User: The target is cytidine deaminase from a Candidatus Saccharibacteria bacterium.

Target sequence: MTQDNVFIAPLKKLAKASKAQLGGVACFVLKNGAIISSGLNHNPTGKPMEMLVDGKLVSRPEVVHAEVAAIQAATANGVDLADATLLLTMSPCIKCAQQIVKTDIARVHYLYEWWDKAGLDTLRAANVKVKKVRQEK

Starting minibinder: DDDDEEDEEEEAKAIAKNYKTSAKVMRNQYGVDDGFIAEYKTLMEAMVELLGSDDEEEKEKLYKRYQKFLERTVDAIIKKEGIKYAN

This is the structural model for those sequences.
Amino acid sequence: MTQDNVFIAPLKKLAKASKAQLGGVACFVLKNGAIISSGLNHNPTGKPMEMLVDGKLVSRPEVVHAEVAAIQAATANGVDLADATLLLTMSPCIKCAQQIVKTDIARVHYLYEWWDKAGLDTLRAANVKVKKVRQEK
Amino acid sequence: DDDDEEDEEEEAKAIAKNYKTSAKVMRNQYGVDDGFIAEYKTLMEAMVELLGSDDEEEKEKLYKRYQKFLERTVDAIIKKEGIKYAN
């Protein structure tokens, strides 16, 4: 069992607690095998995560993404993000990647890849190391 | 041999530093009690003791214990998130 493997099941468990109908996303911030911050996609207003637009379910604009929630929690607690690893259920979108590159986070690992690769491209351009985590059957 | 001990000492210091951060987050954000924190400390101390070990079976048992502890940590996170969004 690798260090990343011990976090996979707990991370998925956290993601399942999300109220998002379009999919829960969870984030751990890791340093030296420890969780030093965490985040879950959520609506801080207490309203539903989605709304209907032309019969299609779309995320509400005030929804906070898992990685942003984790970074905000770390900042609120004075947590040093230097050389940290983000472990995500879903690879970040471009807006979240732009927030990540403003920190000293060194690595982003993810279980599933988002269809829009602009987030990963943004991370790579900023020398943040990215890795899709292999999941054991 | 002295180099190997220095590397293990630096890794042990890093684990100890990050344990304190994680324990603070667990207490302040997740609302866990002192018994939970003590259990976490015991797990981290066990991990430090196995840094220089070649006993892969014992390391595997420790990682499985840590995984179960992490699942309980998630239970605490989920409970606190419910409080966060209370009406």

Expert: Every structure and effect on binding here is computed, not measured.

User: What's the verdict on changing the binder's lysine 24 to glutamate, glutamate 60 to tyrosine and valine 74 to glutamate?

Expert: Unfavorable: predicted binding is far weaker, with no reliable pose. Val74 originally nestles among target Pro10, Lys13, Leu14 and Phe28, a largely greasy patch that probably tolerates charge poorly.

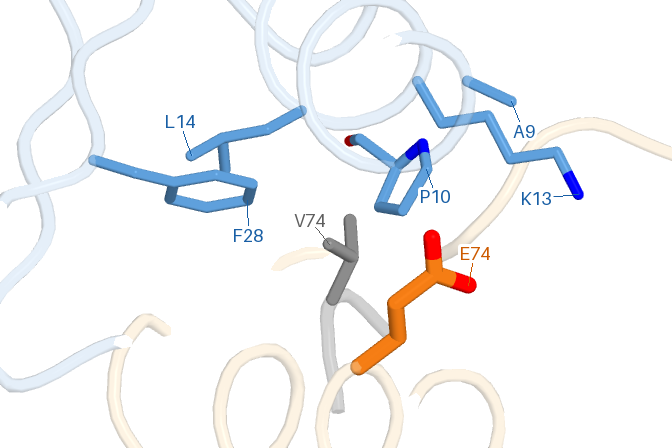
Valine 74 to glutamate near target Pro10, Lys13, Leu14 and Phe28, with old side chains gray, new orange and target residues blue. The close-ups each come from a single predicted structure, whose polar contacts are dashed; a bond that most other predictions lack is treated as absent in the text.

User: Stronger or weaker: threonine 21 to glutamine, glutamate 71 to threonine and isoleucine 78 to tryptophan?

Expert: Much weaker, as modelled. Gln21 loses threonine's fit against target Ile36, and Thr71 gives up target Pro10. Trp78 still meets only target Ala17, so its bulk apparently adds little.

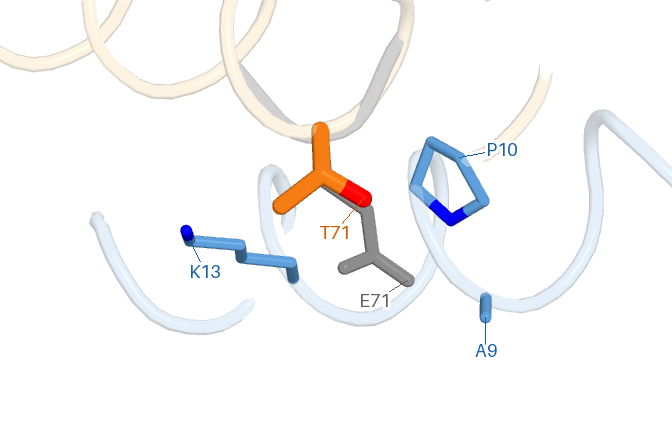
Glutamate 71 to threonine near target Ala9, Pro10 and Lys13.

User: True or false: glutamine 29 to asparagine, tyrosine 66 to methionine and lysine 79 to proline barely affect binding.

Expert: False; predicted binding deteriorates sharply, leaving no dependable pose. Methionine lacks the hydroxyl for Tyr66's hydrogen bond to target Gly33, and proline may disrupt the binder's third helix.

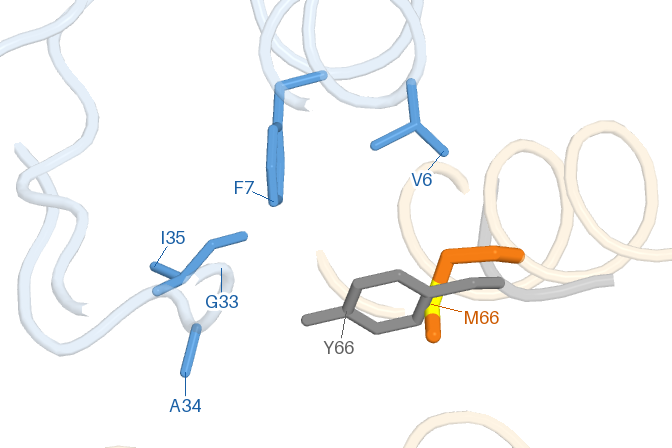
Tyrosine 66 to methionine near target Val6, Phe7 and Gly33.

User: Tyrosine 66 to glutamate and aspartate 75 to asparagine: good idea or bad?

Expert: Bad; expected affinity drops. Glu66 touches target Val6 but loses the bond to Gly33's backbone. Neutral Asn75 reduces a salt bridge with target Lys13 to a hydrogen bond.

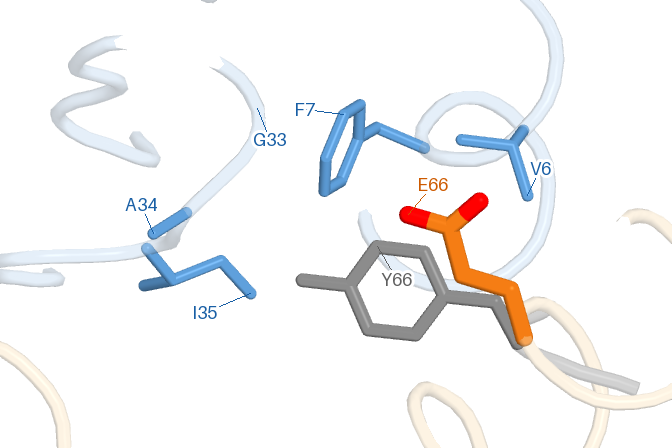
Tyrosine 66 to glutamate near target Val6, Phe7 and Gly33.

User: What's the verdict on tyrosine 66 to methionine, leucine 70 to asparagine and tyrosine 85 to alanine?

Expert: Unfavorable: weaker predicted binding. Leu70 sits against target Val6, Phe7, Pro10 and Ile35; polar Asn70 bonds to Val6's backbone but loses Ile35. The tyrosines' bonds to target Gly33 and His42 vanish, and the binder shifts.

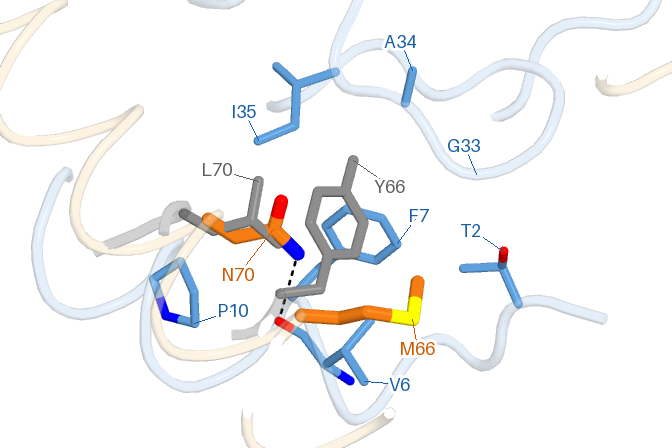
Leucine 70 to asparagine and tyrosine 66 to methionine near target Val6, Phe7 and Ile35.

User: Stronger or weaker: serine 22 to phenylalanine, lysine 64 to valine and leucine 70 to phenylalanine?

Expert: Weaker, by prediction. Phe22 trades serine's hydrogen bond to target Ile35's backbone for contact with Ala34. Phe70 stays hydrophobic yet loses target Val6, suggesting shape matters too.

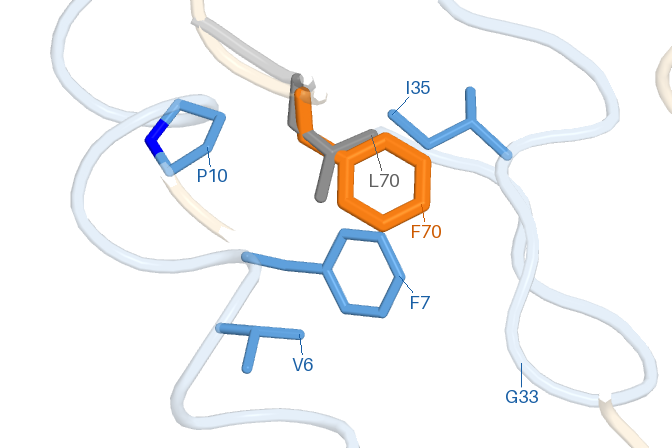
Leucine 70 to phenylalanine near target Val6, Phe7, Pro10 and Ile35.

User: True or false: serine 22 to threonine, glutamate 60 to arginine and glutamate 71 to tryptophan change little.

Expert: False; modelled binding deteriorates. Thr22 and Arg60 lose hydrogen bonds to the target backbone at Ile35 and Met1, respectively. That may outweigh Trp71's added packing against target Ala9 and Lys13.

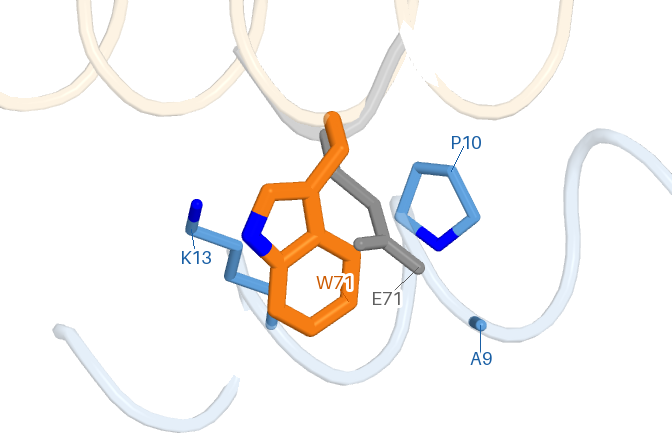
Glutamate 71 to tryptophan near target Ala9, Pro10 and Lys13.

User: Tyrosine 66 to glutamate, glutamate 71 to histidine and isoleucine 78 to methionine: good idea or bad?

Expert: Bad; predicted binding drops steeply. His71 gains target Ala9, but the bond to target Gly33 goes again. Binder Tyr63 and Val74 also lose target Met1 and Phe28, respectively.

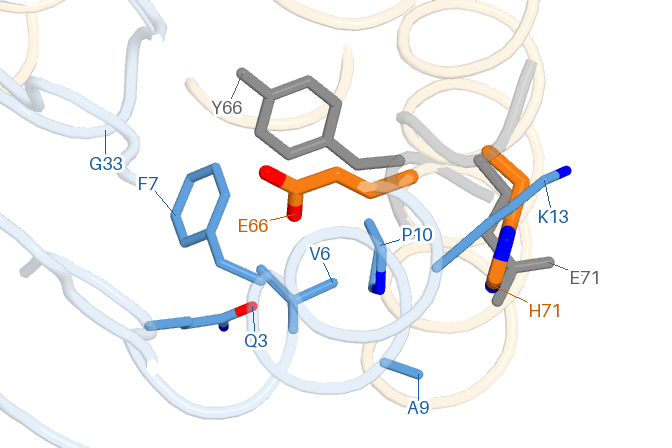
Glutamate 71 to histidine and tyrosine 66 to glutamate near target Val6, Pro10 and Gly33.

User: What's the verdict on glutamine 29 to asparagine and glutamine 67 to glutamate?

Expert: Favorable: stronger predicted binding, so this mutant becomes the parent sequence. Glu67 keeps glutamine's contacts with target Val6 and Pro10, while the shorter Asn29 only grazes target Asn77. These contacts don't explain the gain.

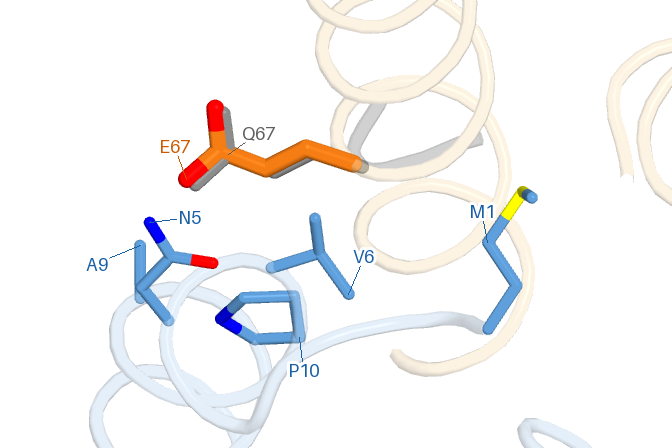
Glutamine 67 to glutamate near target Val6 and Pro10.

User: Stronger or weaker: aspartate 1 to methionine, lysine 61 to arginine and leucine 70 to asparagine?

Expert: Weaker, as computed. Only position 70 touches the target steadily, making it the likeliest cause. Asparagine again loses target Ile35, and the binder moves, breaking its Asn18's bond to target Asn32.

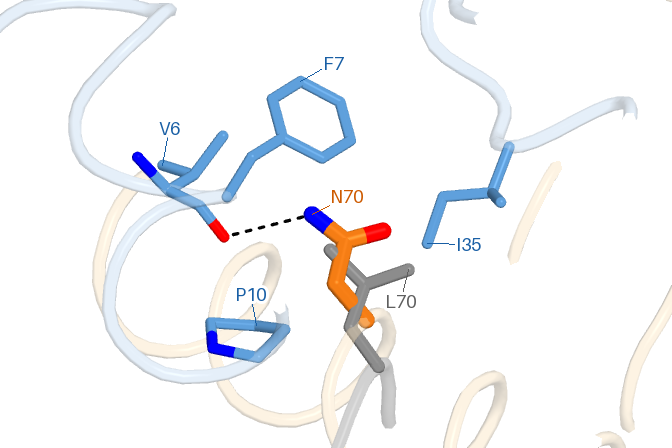
Leucine 70 to asparagine near target Val6, Phe7, Pro10 and Ile35.

User: True or false: glutamate 11 to asparagine and serine 22 to glutamate leave binding much like the parent sequence's.

Expert: False; expected binding deteriorates greatly. Position 11 makes no lasting contact, while Glu22 loses the bond to target Ile35. A small hydroxyl probably fits beside this strand better than a long, charged side chain.

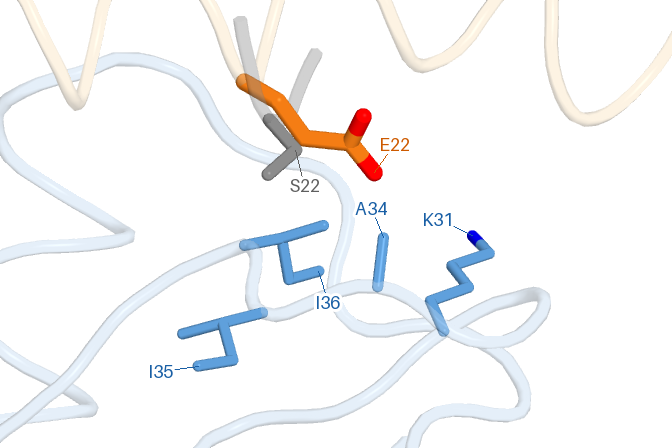
Serine 22 to glutamate near target Ala34, Ile35 and Ile36.

User: Leucine 51 to isoleucine, glutamate 67 to leucine and leucine 70 to valine: good idea or bad?

Expert: Bad; predicted affinity plunges. Leu67 keeps glutamate's partners, but Val70 loses target Val6 and Ile35, and the binder shifts. Valine seems too short here.

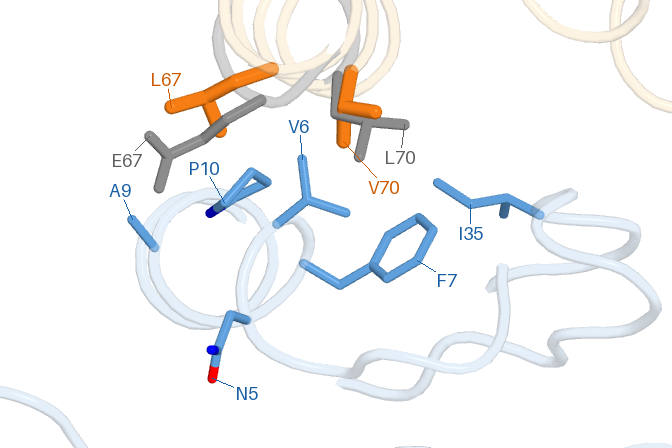
Leucine 70 to valine and glutamate 67 to leucine near target Val6, Pro10 and Ile35.

User: What's the verdict on asparagine 29 to glutamine and tyrosine 66 to leucine?

Expert: Unfavorable: weaker modelled binding. Gln29 regains packing against target Asn77. Leu66 keeps target Val6 but loses Phe7 and the Gly33 bond, so hydrophobicity alone apparently cannot replace tyrosine.

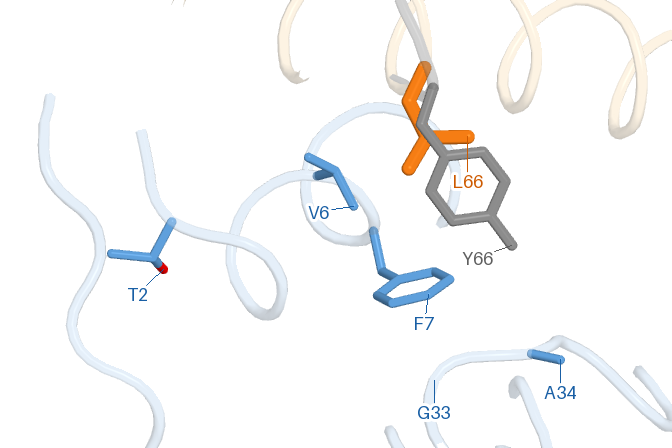
Tyrosine 66 to leucine near target Val6, Phe7 and Gly33.

User: Stronger or weaker: serine 22 to leucine and tyrosine 63 to methionine?

Expert: Far weaker, by prediction. Leu22 touches target Ile36 but cannot replace serine's hydrogen bond. Tyr63's broad ring covers target Met1, Thr2 and Val6, whereas methionine merely brushes Val6.

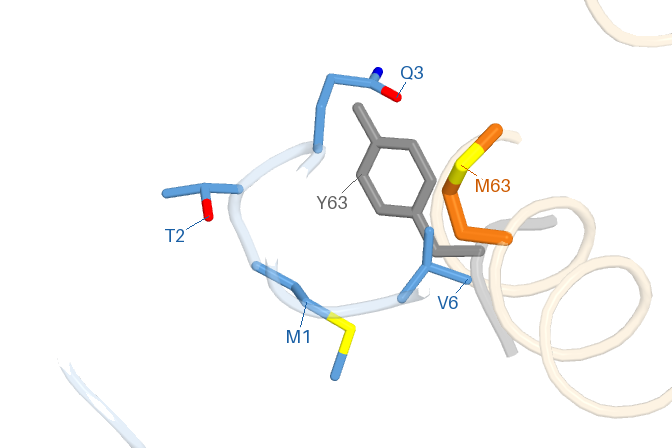
Tyrosine 63 to methionine near target Met1, Thr2 and Val6.

User: True or false: tyrosine 66 to methionine and glutamate 81 to isoleucine hardly matter.

Expert: False; computed binding deteriorates. Ile81 scarcely reaches the target, so Met66's loss of target Phe7 and Gly33 is the likelier cause.

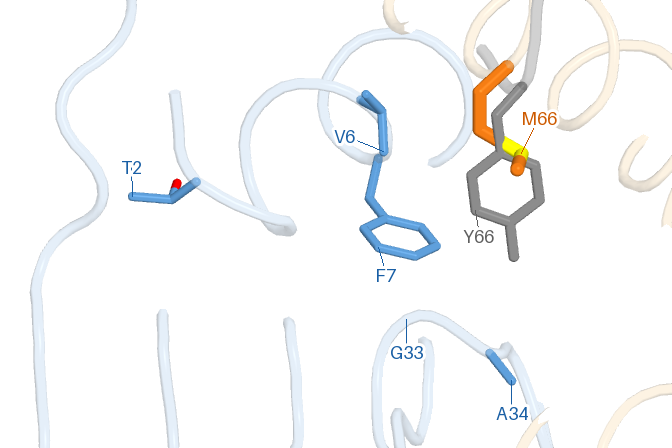
Tyrosine 66 to methionine near target Val6, Phe7 and Gly33.

User: Glutamate 11 to alanine and leucine 51 to phenylalanine: good idea or bad?

Expert: Bad; predicted binding drops. Neither position contacts the target steadily, before or after. Hydrogen bonds to target Asn32 and Lys13 disappear elsewhere, so the effect may be indirect.

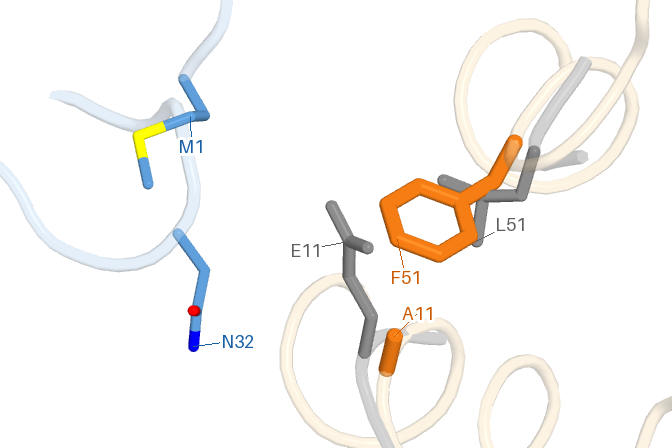
Glutamate 11 to alanine and leucine 51 to phenylalanine, with target Met1 and Asn32.

User: What's the verdict on asparagine 29 to arginine and valine 74 to isoleucine?

Expert: Indifferent: no real predicted change, so the parent sequence stays. Ile74, also branched and hydrophobic, keeps valine's partners. Arg29 reaches target Ser38's backbone, while binder Glu67 loses target Pro10.

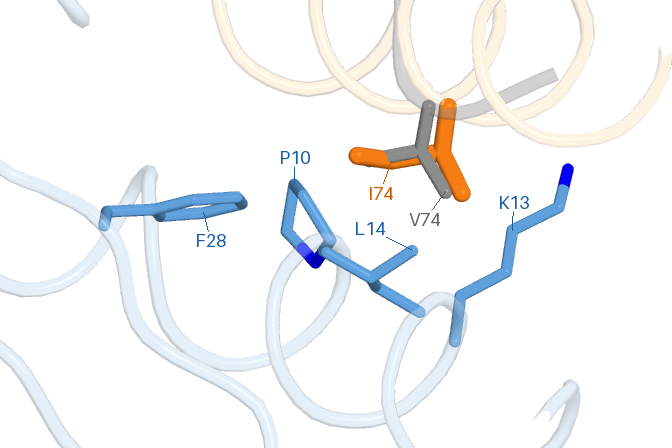
Valine 74 to isoleucine near target Pro10, Lys13, Leu14 and Phe28.

User: Stronger or weaker: asparagine 18 to alanine, glutamate 71 to leucine and glutamate 81 to glutamine?

Expert: Stronger, as modelled, making this mutant the parent sequence. Leu71 keeps target Pro10 and the backbone bond to Lys13, adding packing against Ala9 and Lys13. Ala18 retains target Lys31 but loses the Asn32 bond, and Gln81 makes no steady contact. Leucine's nonpolar coverage plausibly helps, though no mutant isolates it.

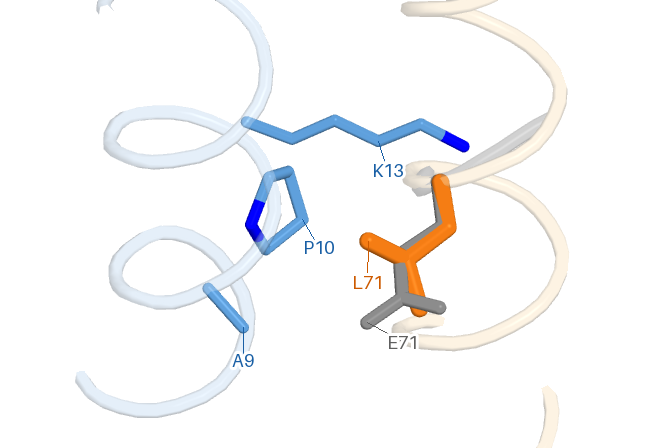
Glutamate 71 to leucine near target Ala9, Pro10 and Lys13.

User: True or false: lysine 64 to alanine, tyrosine 66 to methionine and leucine 70 to asparagine change little.

Expert: False; expected binding deteriorates. Met66 loses target Val6 and the Gly33 bond. Asn70 again bonds to target Val6's backbone, which apparently cannot repay the lost hydrophobic packing.

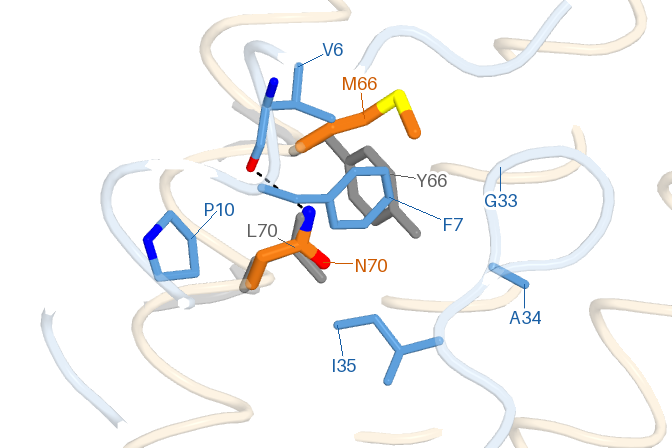
Leucine 70 to asparagine and tyrosine 66 to methionine near target Val6, Gly33 and Ile35.

User: Which design comes out best, and what does this target want?

Expert: The mutant carrying Ala18, Asn29, Glu67, Leu71 and Gln81, predicted to bind far better than the starting design: DDDDEEDEEEEAKAIAKAYKTSAKVMRNNYGVDDGFIAEYKTLMEAMVELLGSDDEEEKEKLYKRYEKFLLRTVDAIIKKQGIKYAN

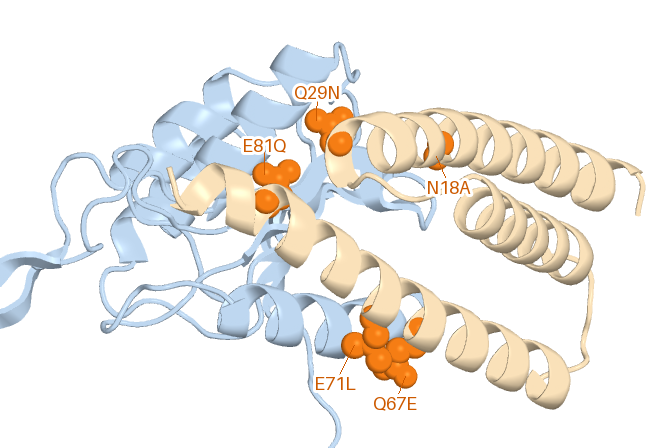
The final complex, with the target pale blue, the binder pale orange and changed side chains as orange spheres.

The predictions favor a hydrophobic face on the binder's third helix: leucine at 70 against target Val6, Phe7, Pro10 and Ile35, leucine at 71 over Ala9, Pro10 and Lys13, and valine or isoleucine at 74 against Leu14 and Phe28.

Around it, they favor binder Tyr63 covering the target's N-terminal end, Tyr66 and Ser22 bonding to the target backbone at Gly33 and Ile35, and Asp75 pairing with target Lys13. Binder Asn29 and Glu67 also belong, with Asn29 bonding to target Asn77 in the final model.

Since changes always come in groups, individual effects remain inferences. Still, the predictions argue against enlarging Ser22, replacing Tyr66 or Leu70, charging position 74, or putting proline in the third helix.